Designing a minibinder for Exocyst complex component 1

Target sequence: MTAIKHALQRDIFTPNDERLLSIVNVCKAGKKKKNCFLCATVTTERPVQVKVVKVKKSDKGDFYKRQIAWALRDLAVVDAKDAIKENPEFDLHFEKIYKWVASSTAEKNAFISCIWKLNQRYLRKKIDFVNVSSQLLEGKVK

Starting binder: NLEADLYEARLMERELARMFDYLLENNDEAVYQRKQRLLRRYRRLRRRIQQQQEEEDDEEGEGNQ

A model of the two together, with the target as the first chain:
Amino acid sequence: MTAIKHALQRDIFTPNDERLLSIVNVCKAGKKKKNCFLCATVTTERPVQVKVVKVKKSDKGDFYKRQIAWALRDLAVVDAKDAIKENPEFDLHFEKIYKWVASSTAEKNAFISCIWKLNQRYLRKKIDFVNVSSQLLEGKVK
Amino acid sequence: NLEADLYEARLMERELARMFDYLLENNDEAVYQRKQRLLRRYRRLRRRIQQQQEEEDDEEGEGNQ
């Protein structure tokens, strides 16, 4: 577990009764400063809730602020933009299309892989994964 | 004191994680209720730790820093 992931689990998610599974450092498309994280989480509420949570790192210190949470059941499309080439951009279609730029293509891909696994395990919902290689979803071969 | 509280918080975090992982696989009301009780104790401990850290920072920061 990275230092950032550990801090987020401790300071944001454990007190909120959530288990943090994956993070990706992002900014909104058109912005330059990557001071936000998208966080894939689960809760043990009944029924189990799977979420994507946006948190922002404070400029003034090493603390984080929870800003937005989306239920994964409301995710319709994950668009990775390019299945082959290095491209840190990706879109998540919830109630609207959220456009993100990750710190790296590898971070983006790991986060998308986690989203796919969580859907398979807990939701079994039809989510359209667009421009995502089948190798990225390895562990469950198409 | 602060160090003892930090150590206890780490123990609670580990136990909460184990209960959490168990509850993802099992619908066990008794374990769920134990987790909720531990979570309340943990939240109180975290508030105490945060307050202690803020008090120590204020004392040092009011020097020539």

Every structure and outcome here is a computer prediction of how the two proteins meet, and none was measured in a laboratory.

What do E25→Q and K35→H do to the starting binder, our first baseline? E25 forms a salt bridge with target R121, while K35 pairs with target D17 and hydrogen bonds to T44.

Result: The modelled interaction gets much weaker, with no reliable placement of the binder. Giving up both charges probably costs the salt bridges.

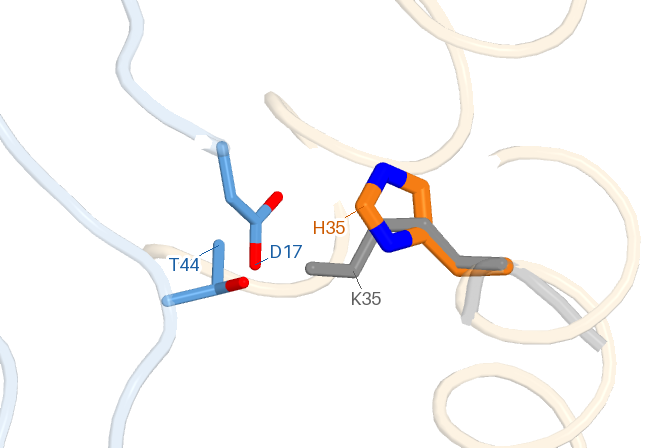
K35→H beside target D17 and T44, with the old side chain gray, the new one orange and target residues blue. The close-ups each come from a single predicted structure, whose polar contacts are dashed; the text goes by what most predictions agree on, which may be fewer bonds.

What follows from F20→T, E29→Q and L39→H? F20 lies against target E18, R19 and V42 through T44, E29 pairs with target R46, and L39 touches target D17.

Result: The binder has no dependable pose, and the modelled interaction is far weaker. Threonine may cover too little surface, though any of the mutations could contribute.

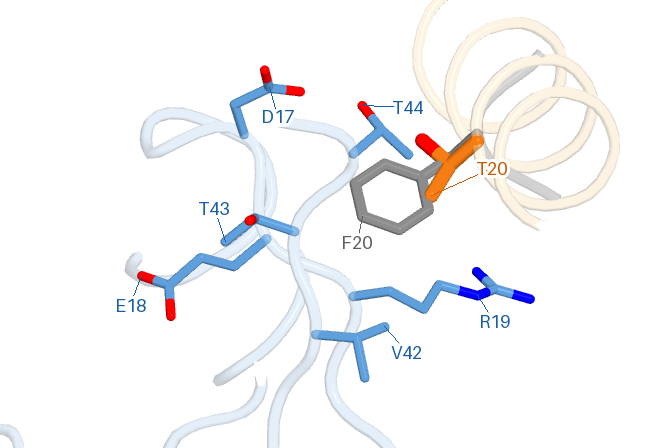
F20→T beside target E18, R19, V42 and T44.

How does the baseline take N27→W, Q36→V and R46→K? N27, in the binder's loop, hydrogen bonds to target R46, and Q36 grazes target D17. Binder R46 pairs with target D11, rests against R10 and hydrogen bonds to its backbone.

Result: The modelled interaction weakens. W27 rests on target R46, V36 makes no lasting contact, and K46 keeps only the salt bridge. The lost hydrogen bonds may explain the decline.

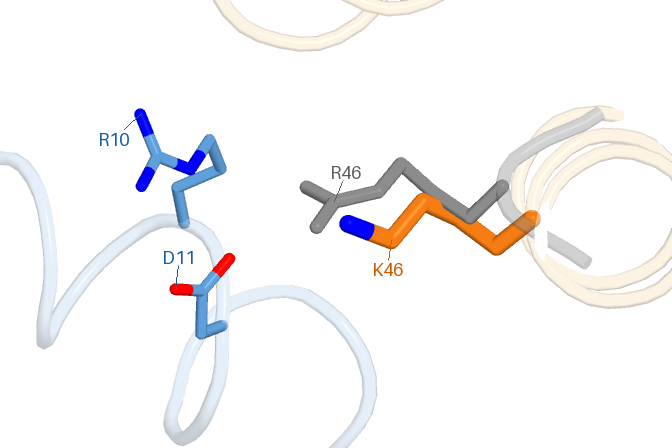
Binder R46→K beside target R10 and D11.

What about L23→F, L24→M and Q36→N? Both leucines, in the first helix, touch target T44, and L24 also reaches V42 and V48. Q36 skims target D17.

Result: The modelled interaction becomes much weaker and the pose uncertain. The leucine replacements remain hydrophobic, so shape may be the problem.

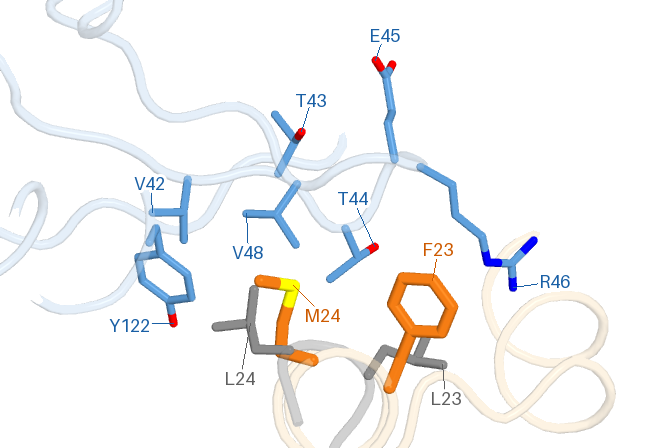
L23→F and L24→M near target V42, T44 and V48.

Do binder mutations R10→A and Y22→M matter? Both sit in the first helix, without steady target contact.

Result: The modelled interaction is about the same, and the baseline stays. Contacts shift elsewhere, but neither new residue engages the target, which likely explains the tolerance.

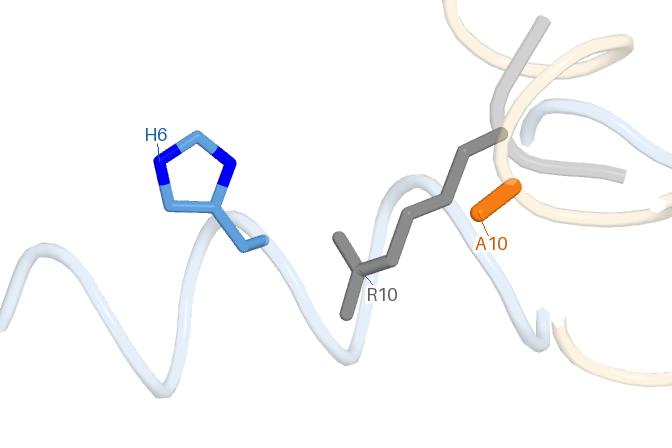
Binder R10→A with target H6.

What happens with Q36→Y and R43→G in the second helix? Q36 brushes target D17, and R43 hydrogen bonds to the backbone of target P15.

Result: A far weaker modelled interaction follows, with no trustworthy pose. Glycine cannot supply that side-chain bond and may loosen the helix, while tyrosine's share is unknown.

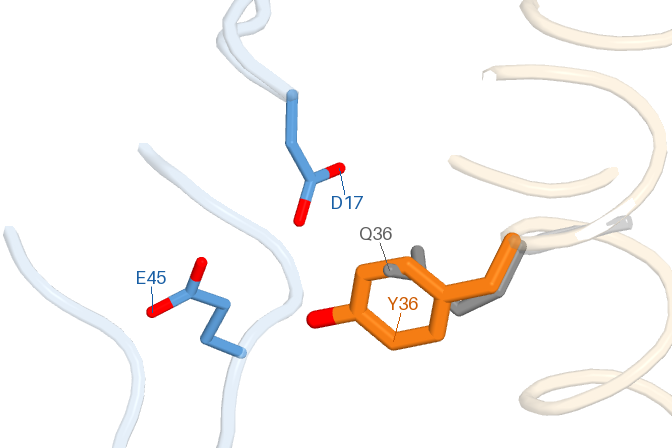
Q36→Y beside target D17 and E45.

How do L16→A, L24→F and L39→N fare? L16 grazes target T14, L24 meets target V42, T44 and V48, and L39 touches target D17.

Result: The modelled interaction weakens sharply, leaving the binder's position unresolved. The ring may fit poorly at 24, and the other mutations remove hydrophobic surface.

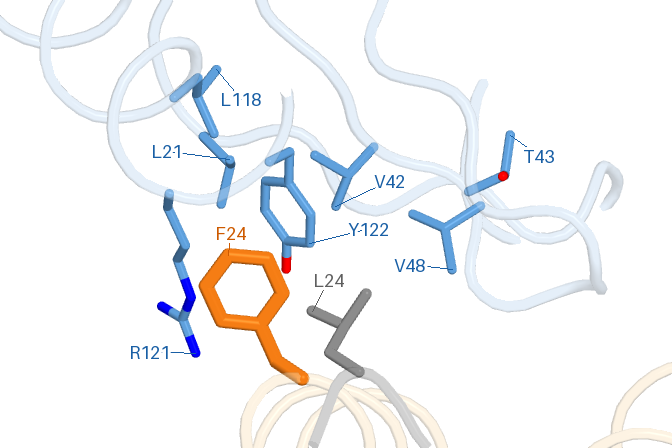
L24→F near target V42, V48 and Y122.

What comes of A17→L, L23→V and Y42→W? A17 just reaches target R19, L23 touches target T44, and Y42 rests on target T14.

Result: The modelled interaction gets stronger, and this design becomes the baseline. L17 lies against target Q9 and R19, V23 keeps T44, and W42 covers both T14 and P15. The larger side chains at 17 and 42 plausibly bury more surface, though neither is tested alone.

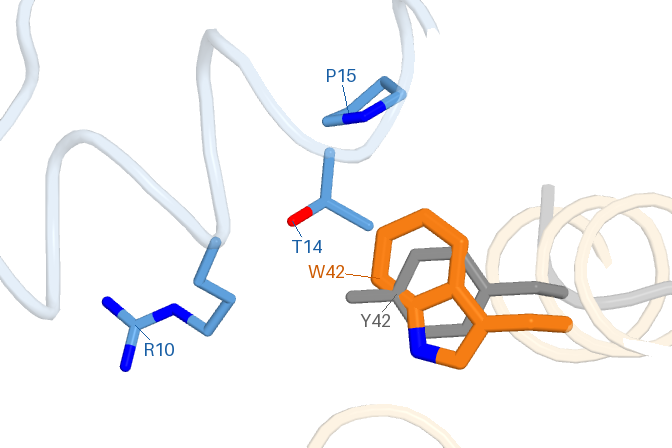
Y42→W beside target R10, T14 and P15.

What is the effect of L24→I and D57→A? L24 now touches target R19 and T44, and its backbone hydrogen bonds to R121. D57 has no steady target contact.

Result: The modelled interaction strengthens, and both mutations carry forward. I24 meets target V42, and its backbone bonds to Y122. Isoleucine's branching may suit this patch, although an indirect effect of A57, which makes no lasting contact, is possible.

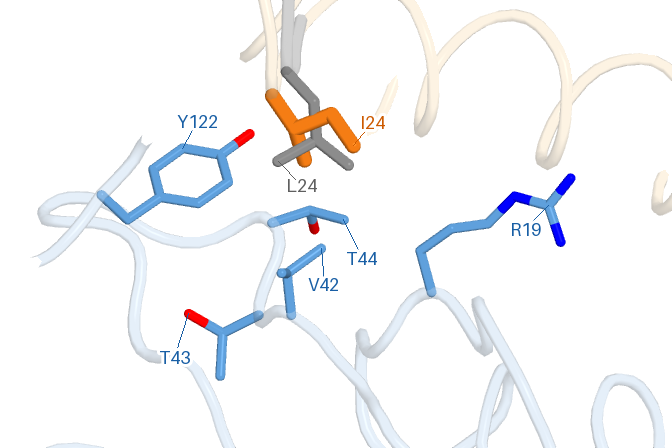
L24→I beside target R19, V42, T44 and Y122.

What if I24→K, L39→M and R46→E come together? I24 contacts target V42 and Y122, L39 touches target T14 and D17, and binder R46 pairs with target D11 beside R10.

Result: The modelled interaction is much weaker, with no settled pose. Lysine brings charge to a hydrophobic contact, and glutamate would be expected to repel target D11.

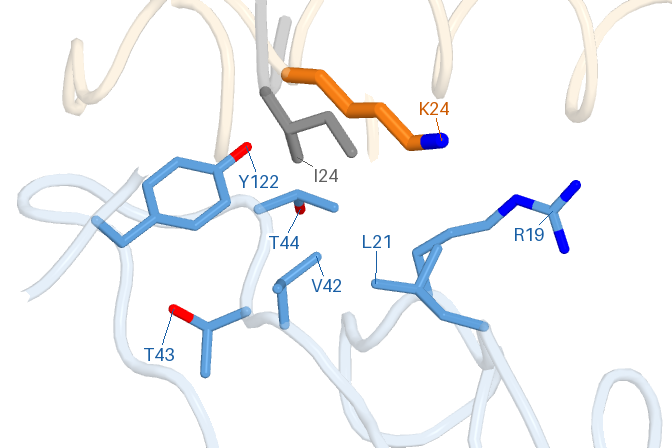
I24→K near target R19, V42 and Y122.

Where do N27→P and Q36→R lead? N27 now only brushes target R46, and Q36 grazes target D17.

Result: A stronger modelled interaction makes this the new baseline. R36 forms a salt bridge with target E45 despite the positive target R46 nearby, and binder K35 also pairs with E45. These pairings probably help, while P27, without steady target contact, may stiffen the loop.

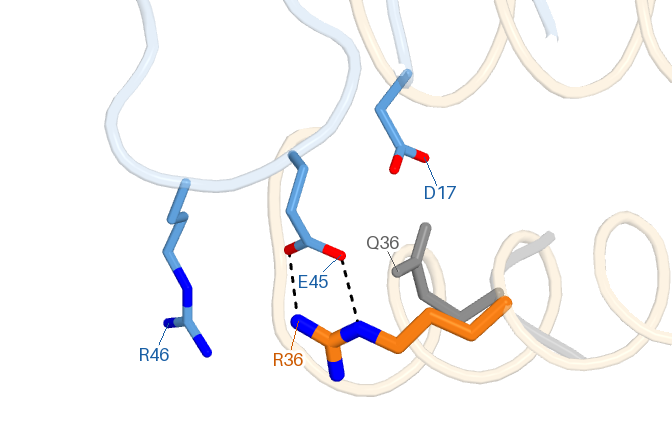
Q36→R beside target D17, E45 and R46.

What do L16→F and R43→Q bring? L16 rests on target T14, and R43 hydrogen bonds to the backbone of target P15.

Result: The modelled interaction gets far weaker. F16 still touches T14, but Q43 loses its hold and binder W42 leaves P15. Glutamine may be too short to reach that backbone.

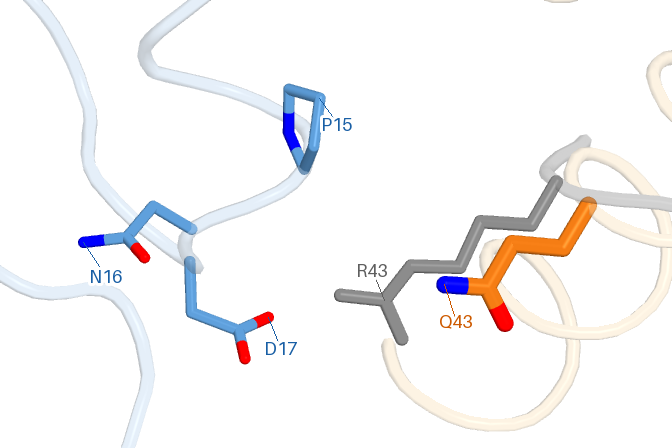
R43→Q near target P15, N16 and D17.

How does the binder respond to K35→Y and W42→Y? K35 pairs with target D17 and E45 and hydrogen bonds to the T44 backbone. W42 covers target R10, T14 and P15.

Result: The modelled interaction is essentially unchanged, so the baseline stands. Y35 hydrogen bonds to target D17 and lies against it and T44, while Y42 keeps only P15. The new contacts may offset the lost salt bridges.

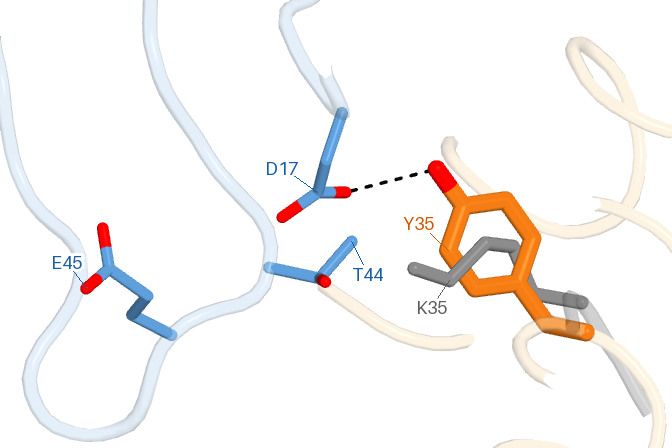
K35→Y beside target D17, T44 and E45.

What about E25→L, Y32→D and K35→F? E25 pairs with target R121, Y32 lies across target T44, E45 and R46, and K35 bonds to target D17, E45 and T44.

Result: No reliable pose emerges, and the modelled interaction is much weaker. Leucine and phenylalanine cannot form the polar bonds, and aspartate may be repelled by target E45.

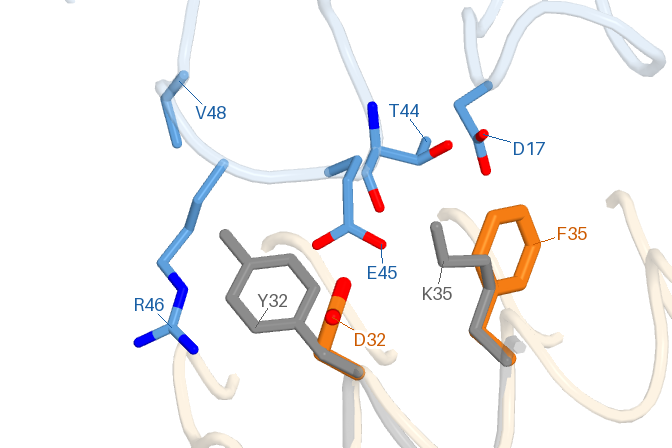
Y32→D and K35→F near target D17, T44, E45 and R46.

What happens after D21→E and R36→G? D21 forms a salt bridge with target R19, and R36 with target E45.

Result: The modelled interaction weakens greatly. E21 keeps its salt bridge, but G36 makes no steady contact and binder R46 loses target R10 and D11. Glycine is the likelier cause, removing a charge and perhaps destabilizing the helix.

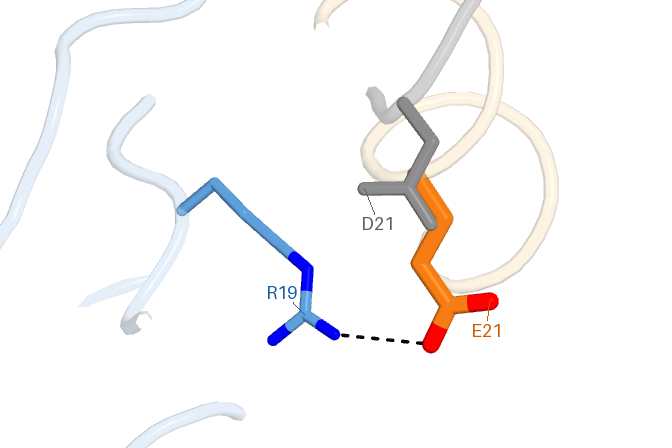
D21→E beside target R19.

How do F20→Y and W42→Y compare with the baseline? F20 sits among target T14, D17, E18, R19 and T44, and W42 spans target R10, T14 and P15.

Result: The modelled interaction gets weaker. Y20 keeps those neighbours and adds hydrogen bonds to target D17 and the T14 backbone, while Y42 touches only T14. Binder E29 loses its salt bridge, so the extra hydroxyl may shift the fit at a cost elsewhere.

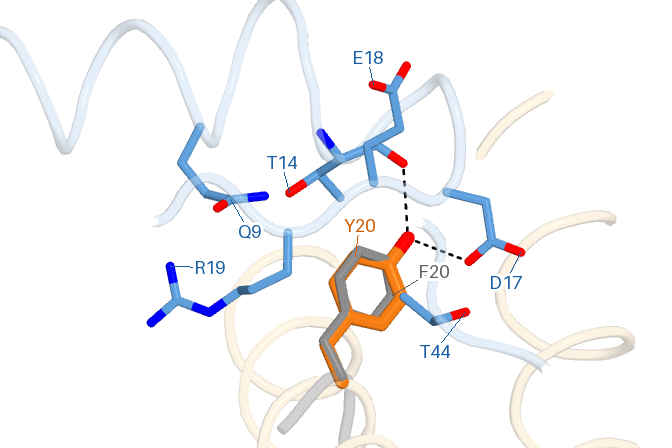
F20→Y among target T14, D17, E18, R19 and T44.

What results from K35→N and W42→M? K35 bonds to target D17, E45 and the T44 backbone, and W42 rests on target R10, T14 and P15.

Result: This design has a weaker modelled interaction. N35 keeps only the backbone bond, and M42 has no lasting contact. Neither seems to offer enough in place of the lost charge and ring.

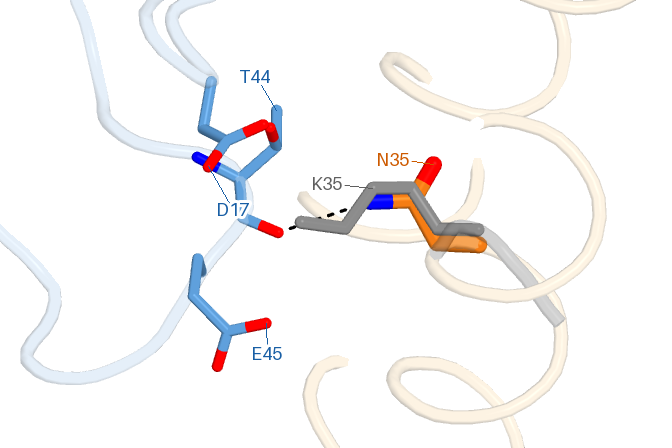
K35→N beside target D17, T44 and E45.

What do F20→S and I24→M do? F20 contacts target T14, D17 through R19, and T44. I24 touches target R19, V42 and T44, and its backbone bonds to R121.

Result: The modelled interaction is far weaker. S20 retains only target T44, while M24 keeps its partners except T44. Losing the ring's broad coverage is probably the larger cost.

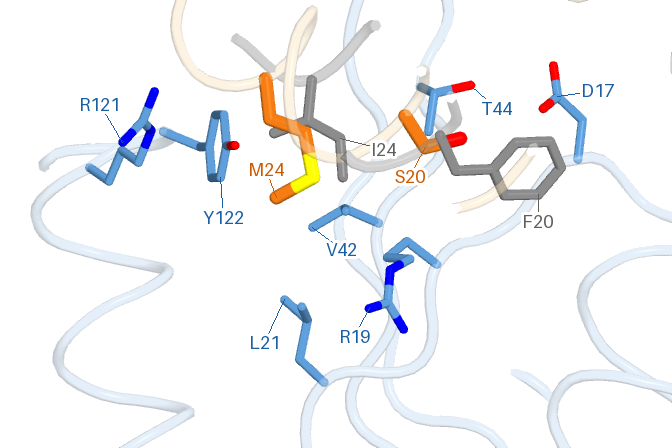
F20→S and I24→M near target R19, V42, T44 and R121.

The best design overall carries A17→L, L23→V, L24→I, N27→P, Q36→R, Y42→W and D57→A. Its interface is confidently predicted, and its modelled interaction is much stronger than the starting binder's.

Final binder: NLEADLYEARLMERELLRMFDYVIENPDEAVYQRKRRLLRRWRRLRRRIQQQQEEEADEEGEGNQ

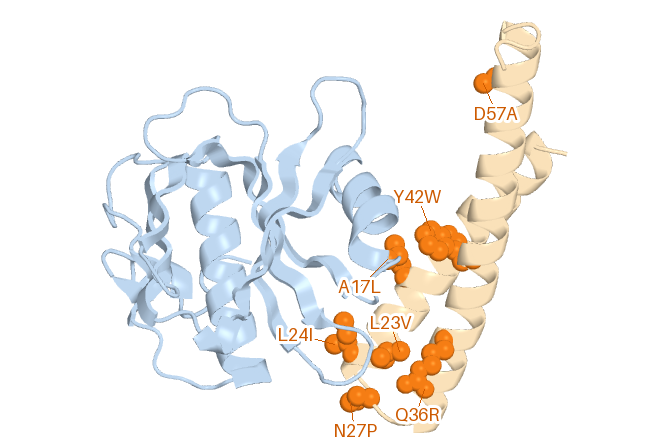
The final complex, with the target pale blue, the binder pale orange and side chains that differ from the start as orange spheres.

The predictions favor a hydrophobic face on the binder's first helix: phenylalanine at 20 against target T14, D17 through R19, and T44, with leucine at 17, valine at 23 and isoleucine at 24 around it. On the second helix they favor aromatic rings at 32, over target T44 through R46, and at 42, where tryptophan spans target R10, T14 and P15.

Matching charges surround these contacts. Binder D21, E25 and E29 meet target R19, R121 and R46, respectively. Binder K35 pairs with target D17 and E45, binder R36 with E45, and binder R46 with D11, while binder R43 holds the target's P15 backbone. Tyrosine at 35, which still bonds to D17, appears tolerated.

Since the mutations come in groups, individual preferences are inferences. The predictions argue against small polar residues at 20, a ring, methionine or lysine at 24, glycine at 36 or 43, and removing or reversing the charges that pair with the target.